# Shaping a minibinder's interface with a Rhizobium acetyltransferase

The target is a GNAT family N-acetyltransferase from an unclassified Rhizobium.

Target sequence: MWSRLGDLRRANAADIEEIMDIERQPDYDRLVGRWTRIEHERNLARPGYVYLVHDDAEGRPVAFFALSGLGNHDGDAMMNRMILRHPGRGLGSRLLPRVMRLVFEGFGARKFWLRVAPYNERAIRLYRHCGFQDEKLLPKAGRRPDGEQIDLLLMSIDWEAWDEQENAATS

Starting binder sequence: MTEEEKRERLRKINLKLFLAFYEGKSEEEIEKILKEFFALAEEVGDKFYLKKGKKYEKKKKKIFQ

Every structure and every effect on binding described here is computed, not measured.

## Helix 1 at the target's Leu5 and Leu102

The first variant carries F18D, and predicted binding is much weaker than for the starting design, which serves as the reference. The binder's Phe18 rests against the target's Leu5, Arg101, Leu102, Glu105 and Gly106. With aspartate, the binder cannot be placed reliably, probably because a short, charged group cannot replace the ring's nonpolar contacts.

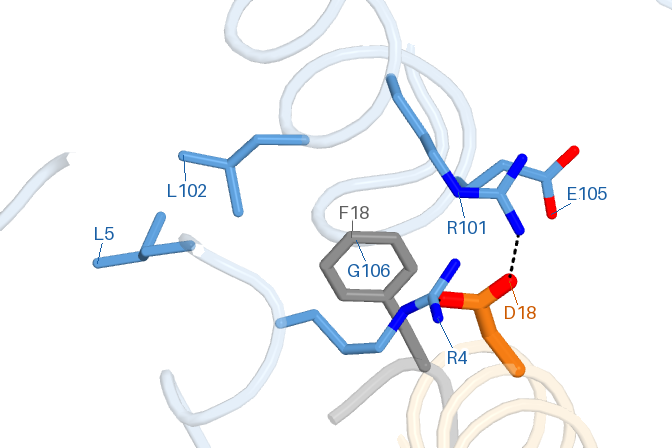
F18D, with the old side chain in gray, the new one in orange and target residues including Leu5, Leu102 and Glu105 in blue. In every panel, a dashed line is a polar contact in that particular model; the text follows the consensus of the predictions, so the two can differ.

F18T also makes predicted binding much weaker. Threonine is uncharged, yet the binding mode again becomes uncertain, suggesting that losing the large ring is damaging in itself.

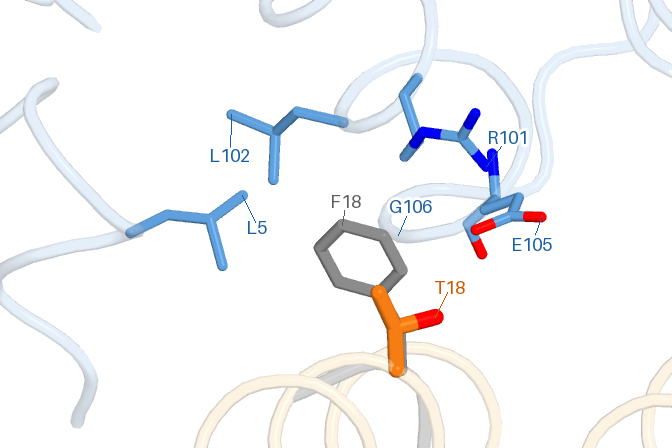
F18T among the target's Leu5, Arg101, Leu102, Glu105 and Gly106.

## Helix 3 near the target's Gly108 and Trp159

With F48Y, predicted binding is weaker. Tyrosine keeps the original ring's contacts with the target's Gly108, Arg110 and Trp159, and adds hydrogen bonds to the target backbone at Phe104, Gly108 and Ala109. These may not repay the cost of stripping water from the hydroxyl.

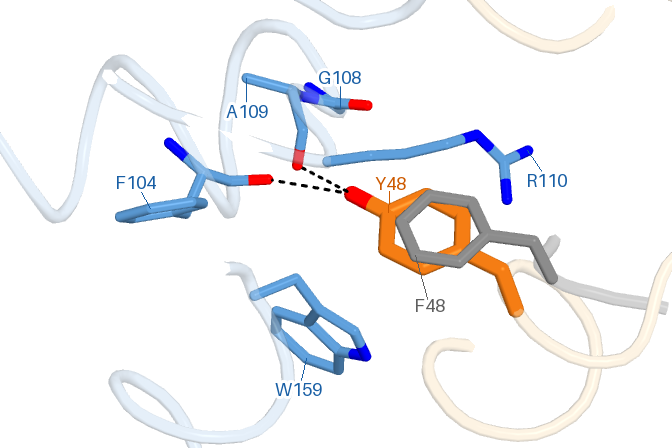
F48Y beside the target's Phe104, Gly108, Ala109, Arg110 and Trp159.

The neighboring substitution Y49K gives much weaker predicted binding. The binder's Tyr49 only grazes the target's Phe107 and Gly108, yet lysine leaves no dependable model of the complex. Such light contacts do not explain so large a loss.

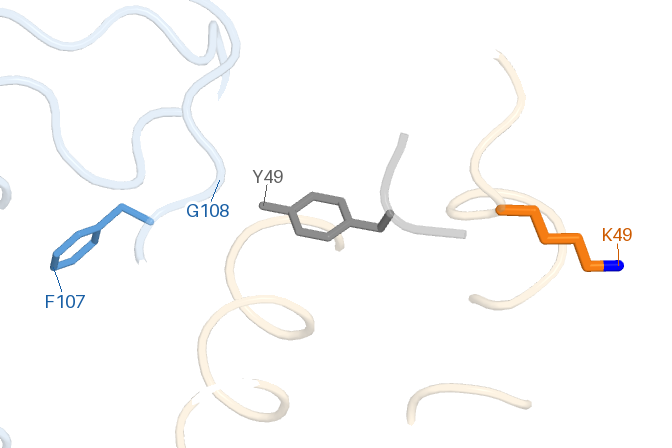
Y49K laid onto the reference's pose, near the target's Phe107 and Gly108.

K51R leaves predicted binding about the same, and the reference keeps its lysine. Both long, positive side chains lie against the target's Trp159, where they appear to do the same job.

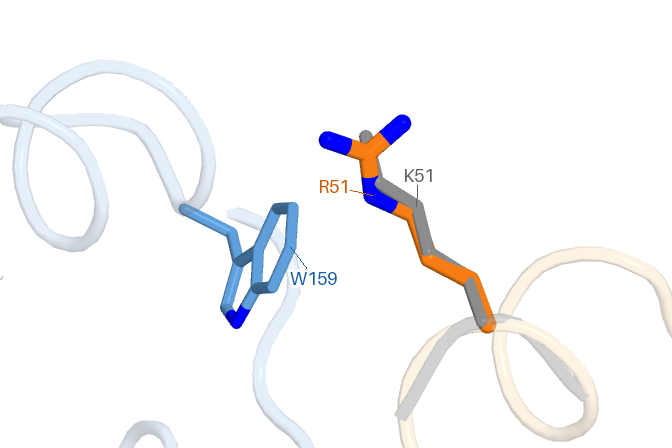
K51R next to the target's Trp159.

## Helix 1 at the target's Gly71 and Glu105

Predicted binding is essentially unchanged by R11L, which is not carried forward. Leucine still touches the target's Gly71 but loses arginine's hydrogen bond to that backbone. Meanwhile, the binder's Arg7 gains contact and a hydrogen bond with the target's His73, which may compensate.

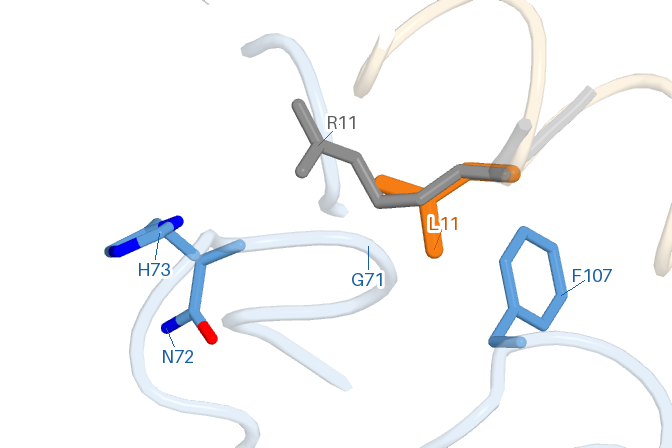
R11L with the target's Gly71, Asn72, His73 and Phe107.

For F18E, predicted binding is much weaker. Glutamate reaches farther than aspartate but likewise leaves the binder's placement uncertain. A carboxylate is probably a poor match for the target's leucines and acidic Glu105.

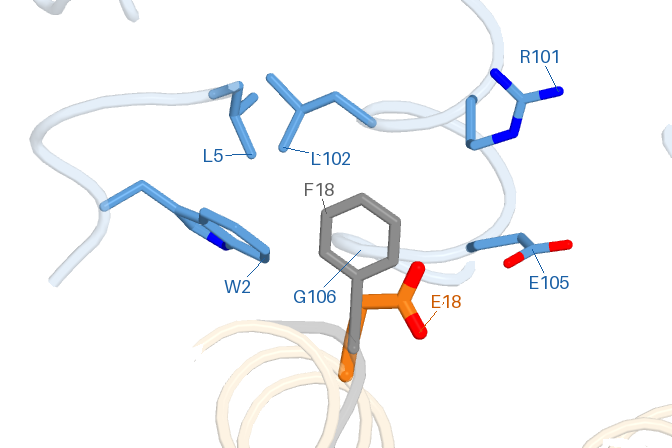
F18E amid target residues including Trp2, Leu5, Leu102 and Glu105.

F18W weakens predicted binding. Tryptophan preserves the phenylalanine's contacts and adds a hydrogen bond to the target's Glu105, while the binder's Tyr56 loses its bond to that residue's backbone. Staying aromatic seems to limit the damage, though the larger ring may fit less well.

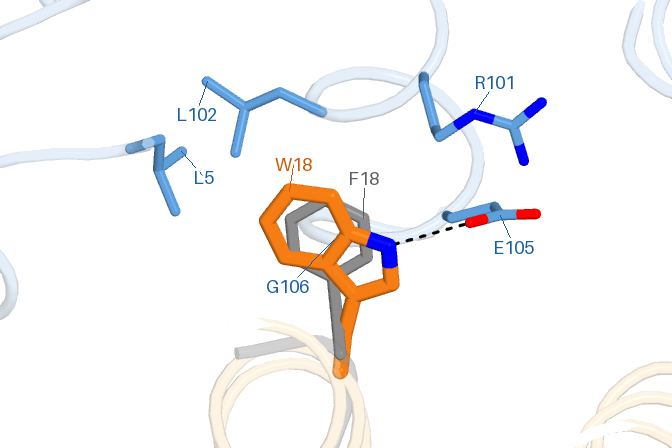
F18W among the target's Leu5, Arg101, Leu102, Glu105 and Gly106.

## Along the target's Glu105 to Arg110 and its N-terminus

With Y56F, predicted binding is much stronger, and this variant becomes the reference. Tyrosine's hydrogen bond to the backbone of the target's Glu105 gives way to ring contact with that residue. Elsewhere, the binder's Leu15 gains a backbone-to-backbone hydrogen bond with the target's Gly106, and binder Lys51 forms a salt bridge with target Glu160, although binder Lys55 sits less snugly against target Asp163. Removing the hydroxyl may let the ring, and the helices around it, settle more favorably.

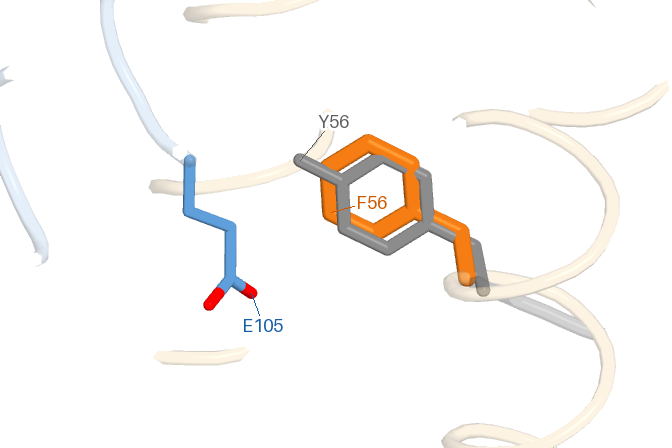
Y56F beside the target's Glu105.

F48Y, repeated on this reference, yields much weaker predicted binding. The ring contacts persist, and tyrosine hydrogen-bonds to the target backbone at Gly108 and Ala109. The binder's Glu4 and Lys52 also reach the target's His73 and Gly108, respectively. Once again, extra hydrogen bonds bring no gain, suggesting that this site prefers a ring without a hydroxyl.

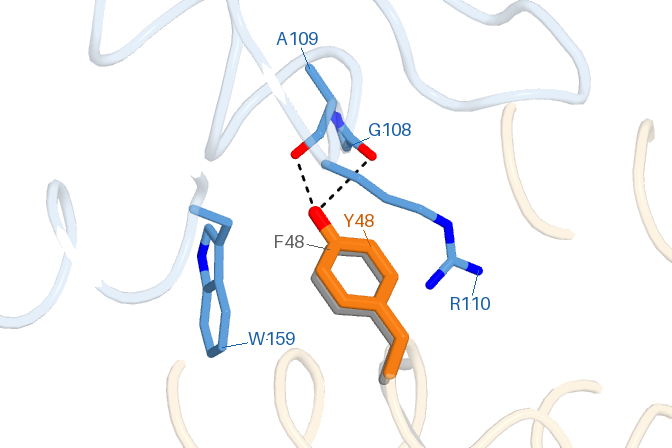
F48Y with the target's Gly108, Ala109, Arg110 and Trp159.

Pairing L19I with D46Y makes predicted binding much weaker. Isoleucine keeps leucine's contact with the target's Trp2, while tyrosine trades aspartate's salt bridge with the target's Arg110 for a hydrogen bond and close contact. The lost charge pair is a plausible cause, but the branching of isoleucine, which suits helices less well, could also matter.

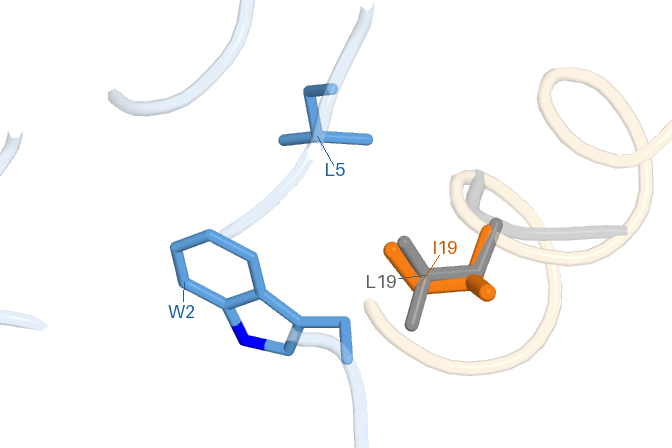
L19I near the target's Trp2 and Leu5.

A variant with L15K and F56L is predicted to bind much more weakly. In the reference, Leu15 covers the target's Gly106 and Phe107, and the binder's Phe56 meets the target's Glu105; the variant has no trustworthy bound arrangement. Charge on a nonpolar patch, loss of the ring, or both could be responsible.

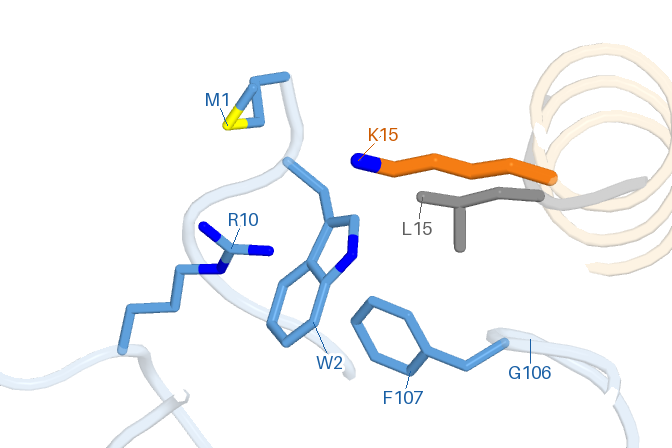
L15K with target residues including Trp2, Gly106 and Phe107.

Together, F18R and F48M lead to much weaker predicted binding. The rings that meet the target's Leu102 and Trp159 both become flexible chains, one of them charged, and the complex is no longer modelled with confidence. Earlier results at binder position 18 make arginine a suspect, but methionine's share is unknown.

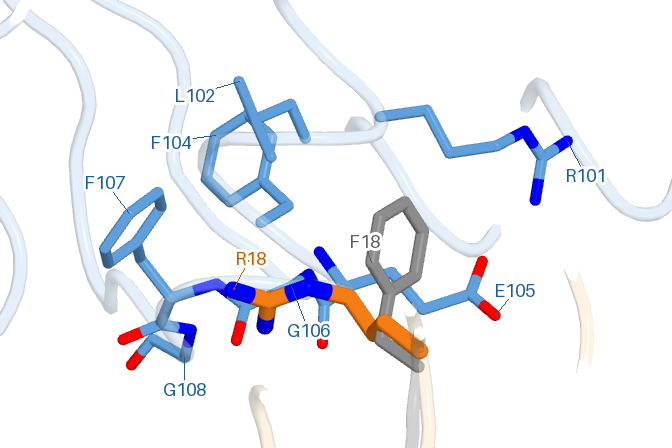
F18R laid onto the reference's pose, near target residues including Arg101, Leu102 and Glu105.

## The target's C-terminal helix and the surfaces around Leu5 and Arg110

Under F18G and K55A, predicted binding is much weaker. Glycine merely brushes the target's Glu105 and Gly106. Alanine touches the target's Trp159 but gives up lysine's salt bridge to Asp163 and hydrogen bond to Asn167 on the same helix. The missing ring probably contributes, though the effects cannot be separated.

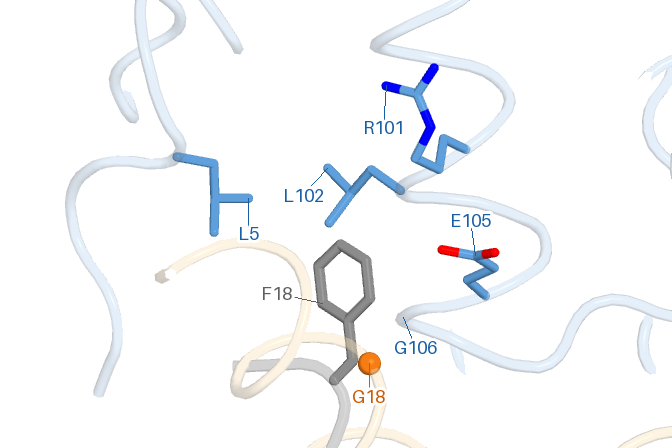
F18G opposite the target's Leu5, Arg101, Leu102, Glu105 and Gly106.

Combining Y22E and K55R gives stronger predicted binding, and both enter the reference. Glutamate retains tyrosine's contact with the target's Leu5 but not its hydrogen bond to the target backbone at Gly6. Arginine drops lysine's bond to the target's Asn167, keeps the salt bridge to Asp163, adds one to Glu105 and leans on Trp159 and Trp162. A like-charge approach between binder Lys59 and target Arg101 also disappears. Arginine's broad, positive tip plausibly suits this acidic and aromatic patch, but neither substitution is tested alone.

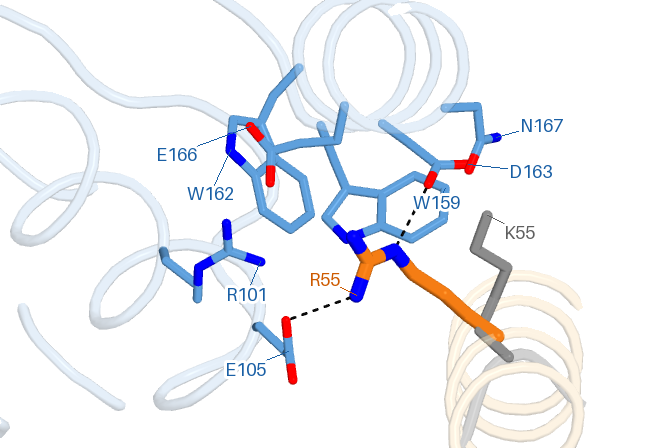
K55R among target residues including Glu105, Trp159, Trp162 and Asp163.

D46L results in much weaker predicted binding. Aspartate's salt bridge to the target's Arg110 is lost, and leucine finds no lasting contact in exchange. This supports the idea that the charge pair also matters in the earlier variant containing D46Y.

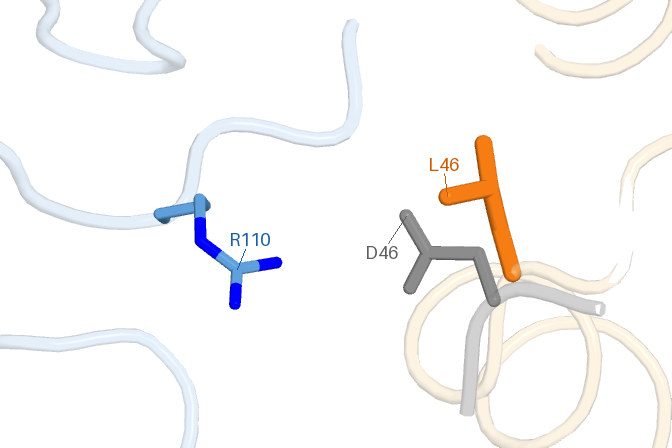
D46L near the target's Arg110.

With R11N and K51Y, predicted binding is weaker. Asparagine hardly reaches the target's Gly71, losing arginine's hydrogen bond. Tyrosine stays against the target's Trp159 but exchanges lysine's salt bridge with Glu160 for contact and a hydrogen bond with Asp163. The binder's Lys52 also lets go of the target's Gly108. Since R11L sheds the same hydrogen bond at no apparent cost, K51Y seems the likelier cause, though it is not isolated.

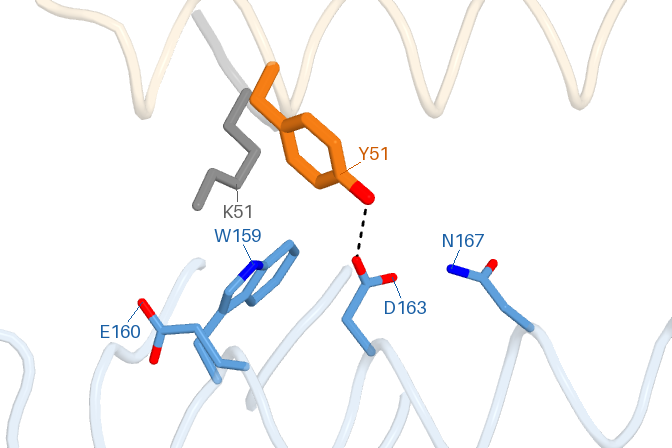
K51Y beside the target's Trp159, Glu160, Asp163 and Asn167.

K52L strengthens predicted binding and joins the reference. Lysine touches the target's Gly108 and Trp159 and hydrogen-bonds to the Gly108 backbone; leucine instead nestles against the target's Glu105 and Trp159. The binder's Leu15 and Phe48 gain contact with the target's Trp2 and Gly108, respectively. A nonpolar side chain is probably easier to bury here than a charged one.

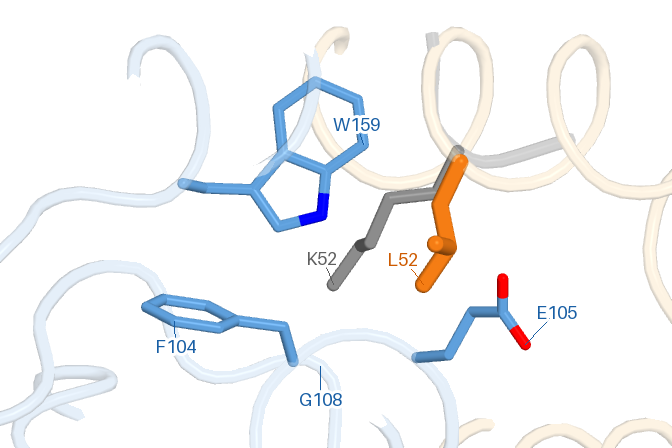
K52L with the target's Phe104, Glu105, Gly108 and Trp159.

E22Q with Y49F makes little difference to predicted binding, so the reference stands. Glutamine loosens the contact with the target's Leu5, and phenylalanine loses tyrosine's faint touch on the target's Arg110. Unless their effects cancel, neither the charge nor the hydroxyl seems important.

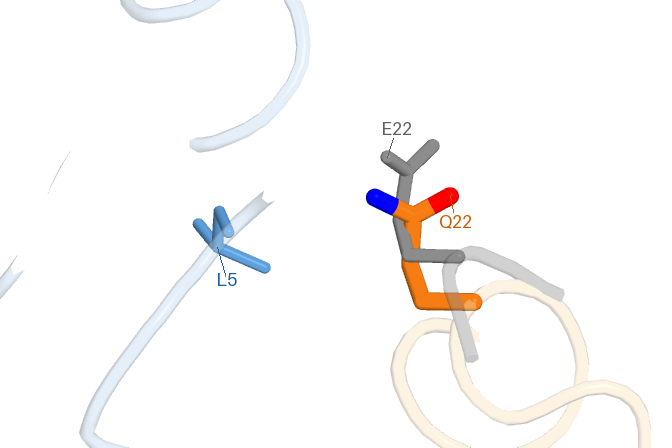
E22Q next to the target's Leu5.

## The whole interface

The best design carries Y22E, K52L, K55R and Y56F. Its predicted binding is much stronger than the starting design's, and its interface is modelled with confidence.

Final binder sequence: MTEEEKRERLRKINLKLFLAFEEGKSEEEIEKILKEFFALAEEVGDKFYLKLGKRFEKKKKKIFQ

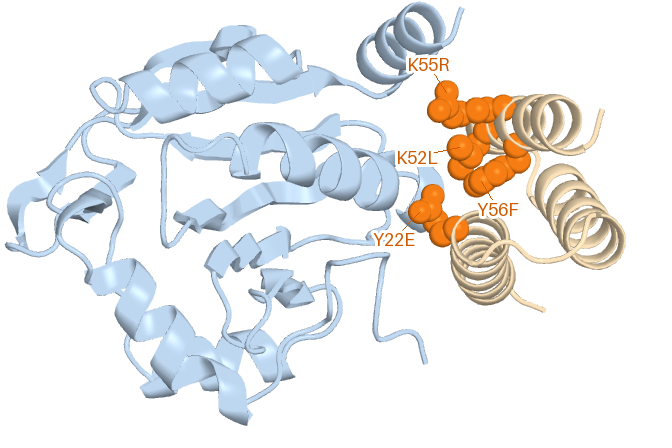
The final complex, with the target in pale blue, the binder in pale orange and side chains that differ from the start as orange spheres.

The predictions favor a binder with a nonpolar center: Phe18 against the target's Leu5 and Leu102, Phe48 against its Arg110 and Trp159, and the binder's Leu52 and Phe56 along the target's Glu105. The binder's Leu15 and Leu19 extend this surface to the target's Trp2, though neither is varied alone.

Around that center, they favor complementary charges. The binder's Asp46 pairs with the target's Arg110, and positive side chains at binder positions 51, 55 and 59 meet the target's Glu160, Asp163 and Glu105. Binder positions 11 and 22 appear more tolerant.

They disfavor small, charged or oversized replacements for the binder's Phe18, ring hydroxyls at positions 48 and 56, lysine at position 49, and loss of the acid at position 46. At the center of this interface, a good nonpolar fit appears to be worth more than an extra hydrogen bond.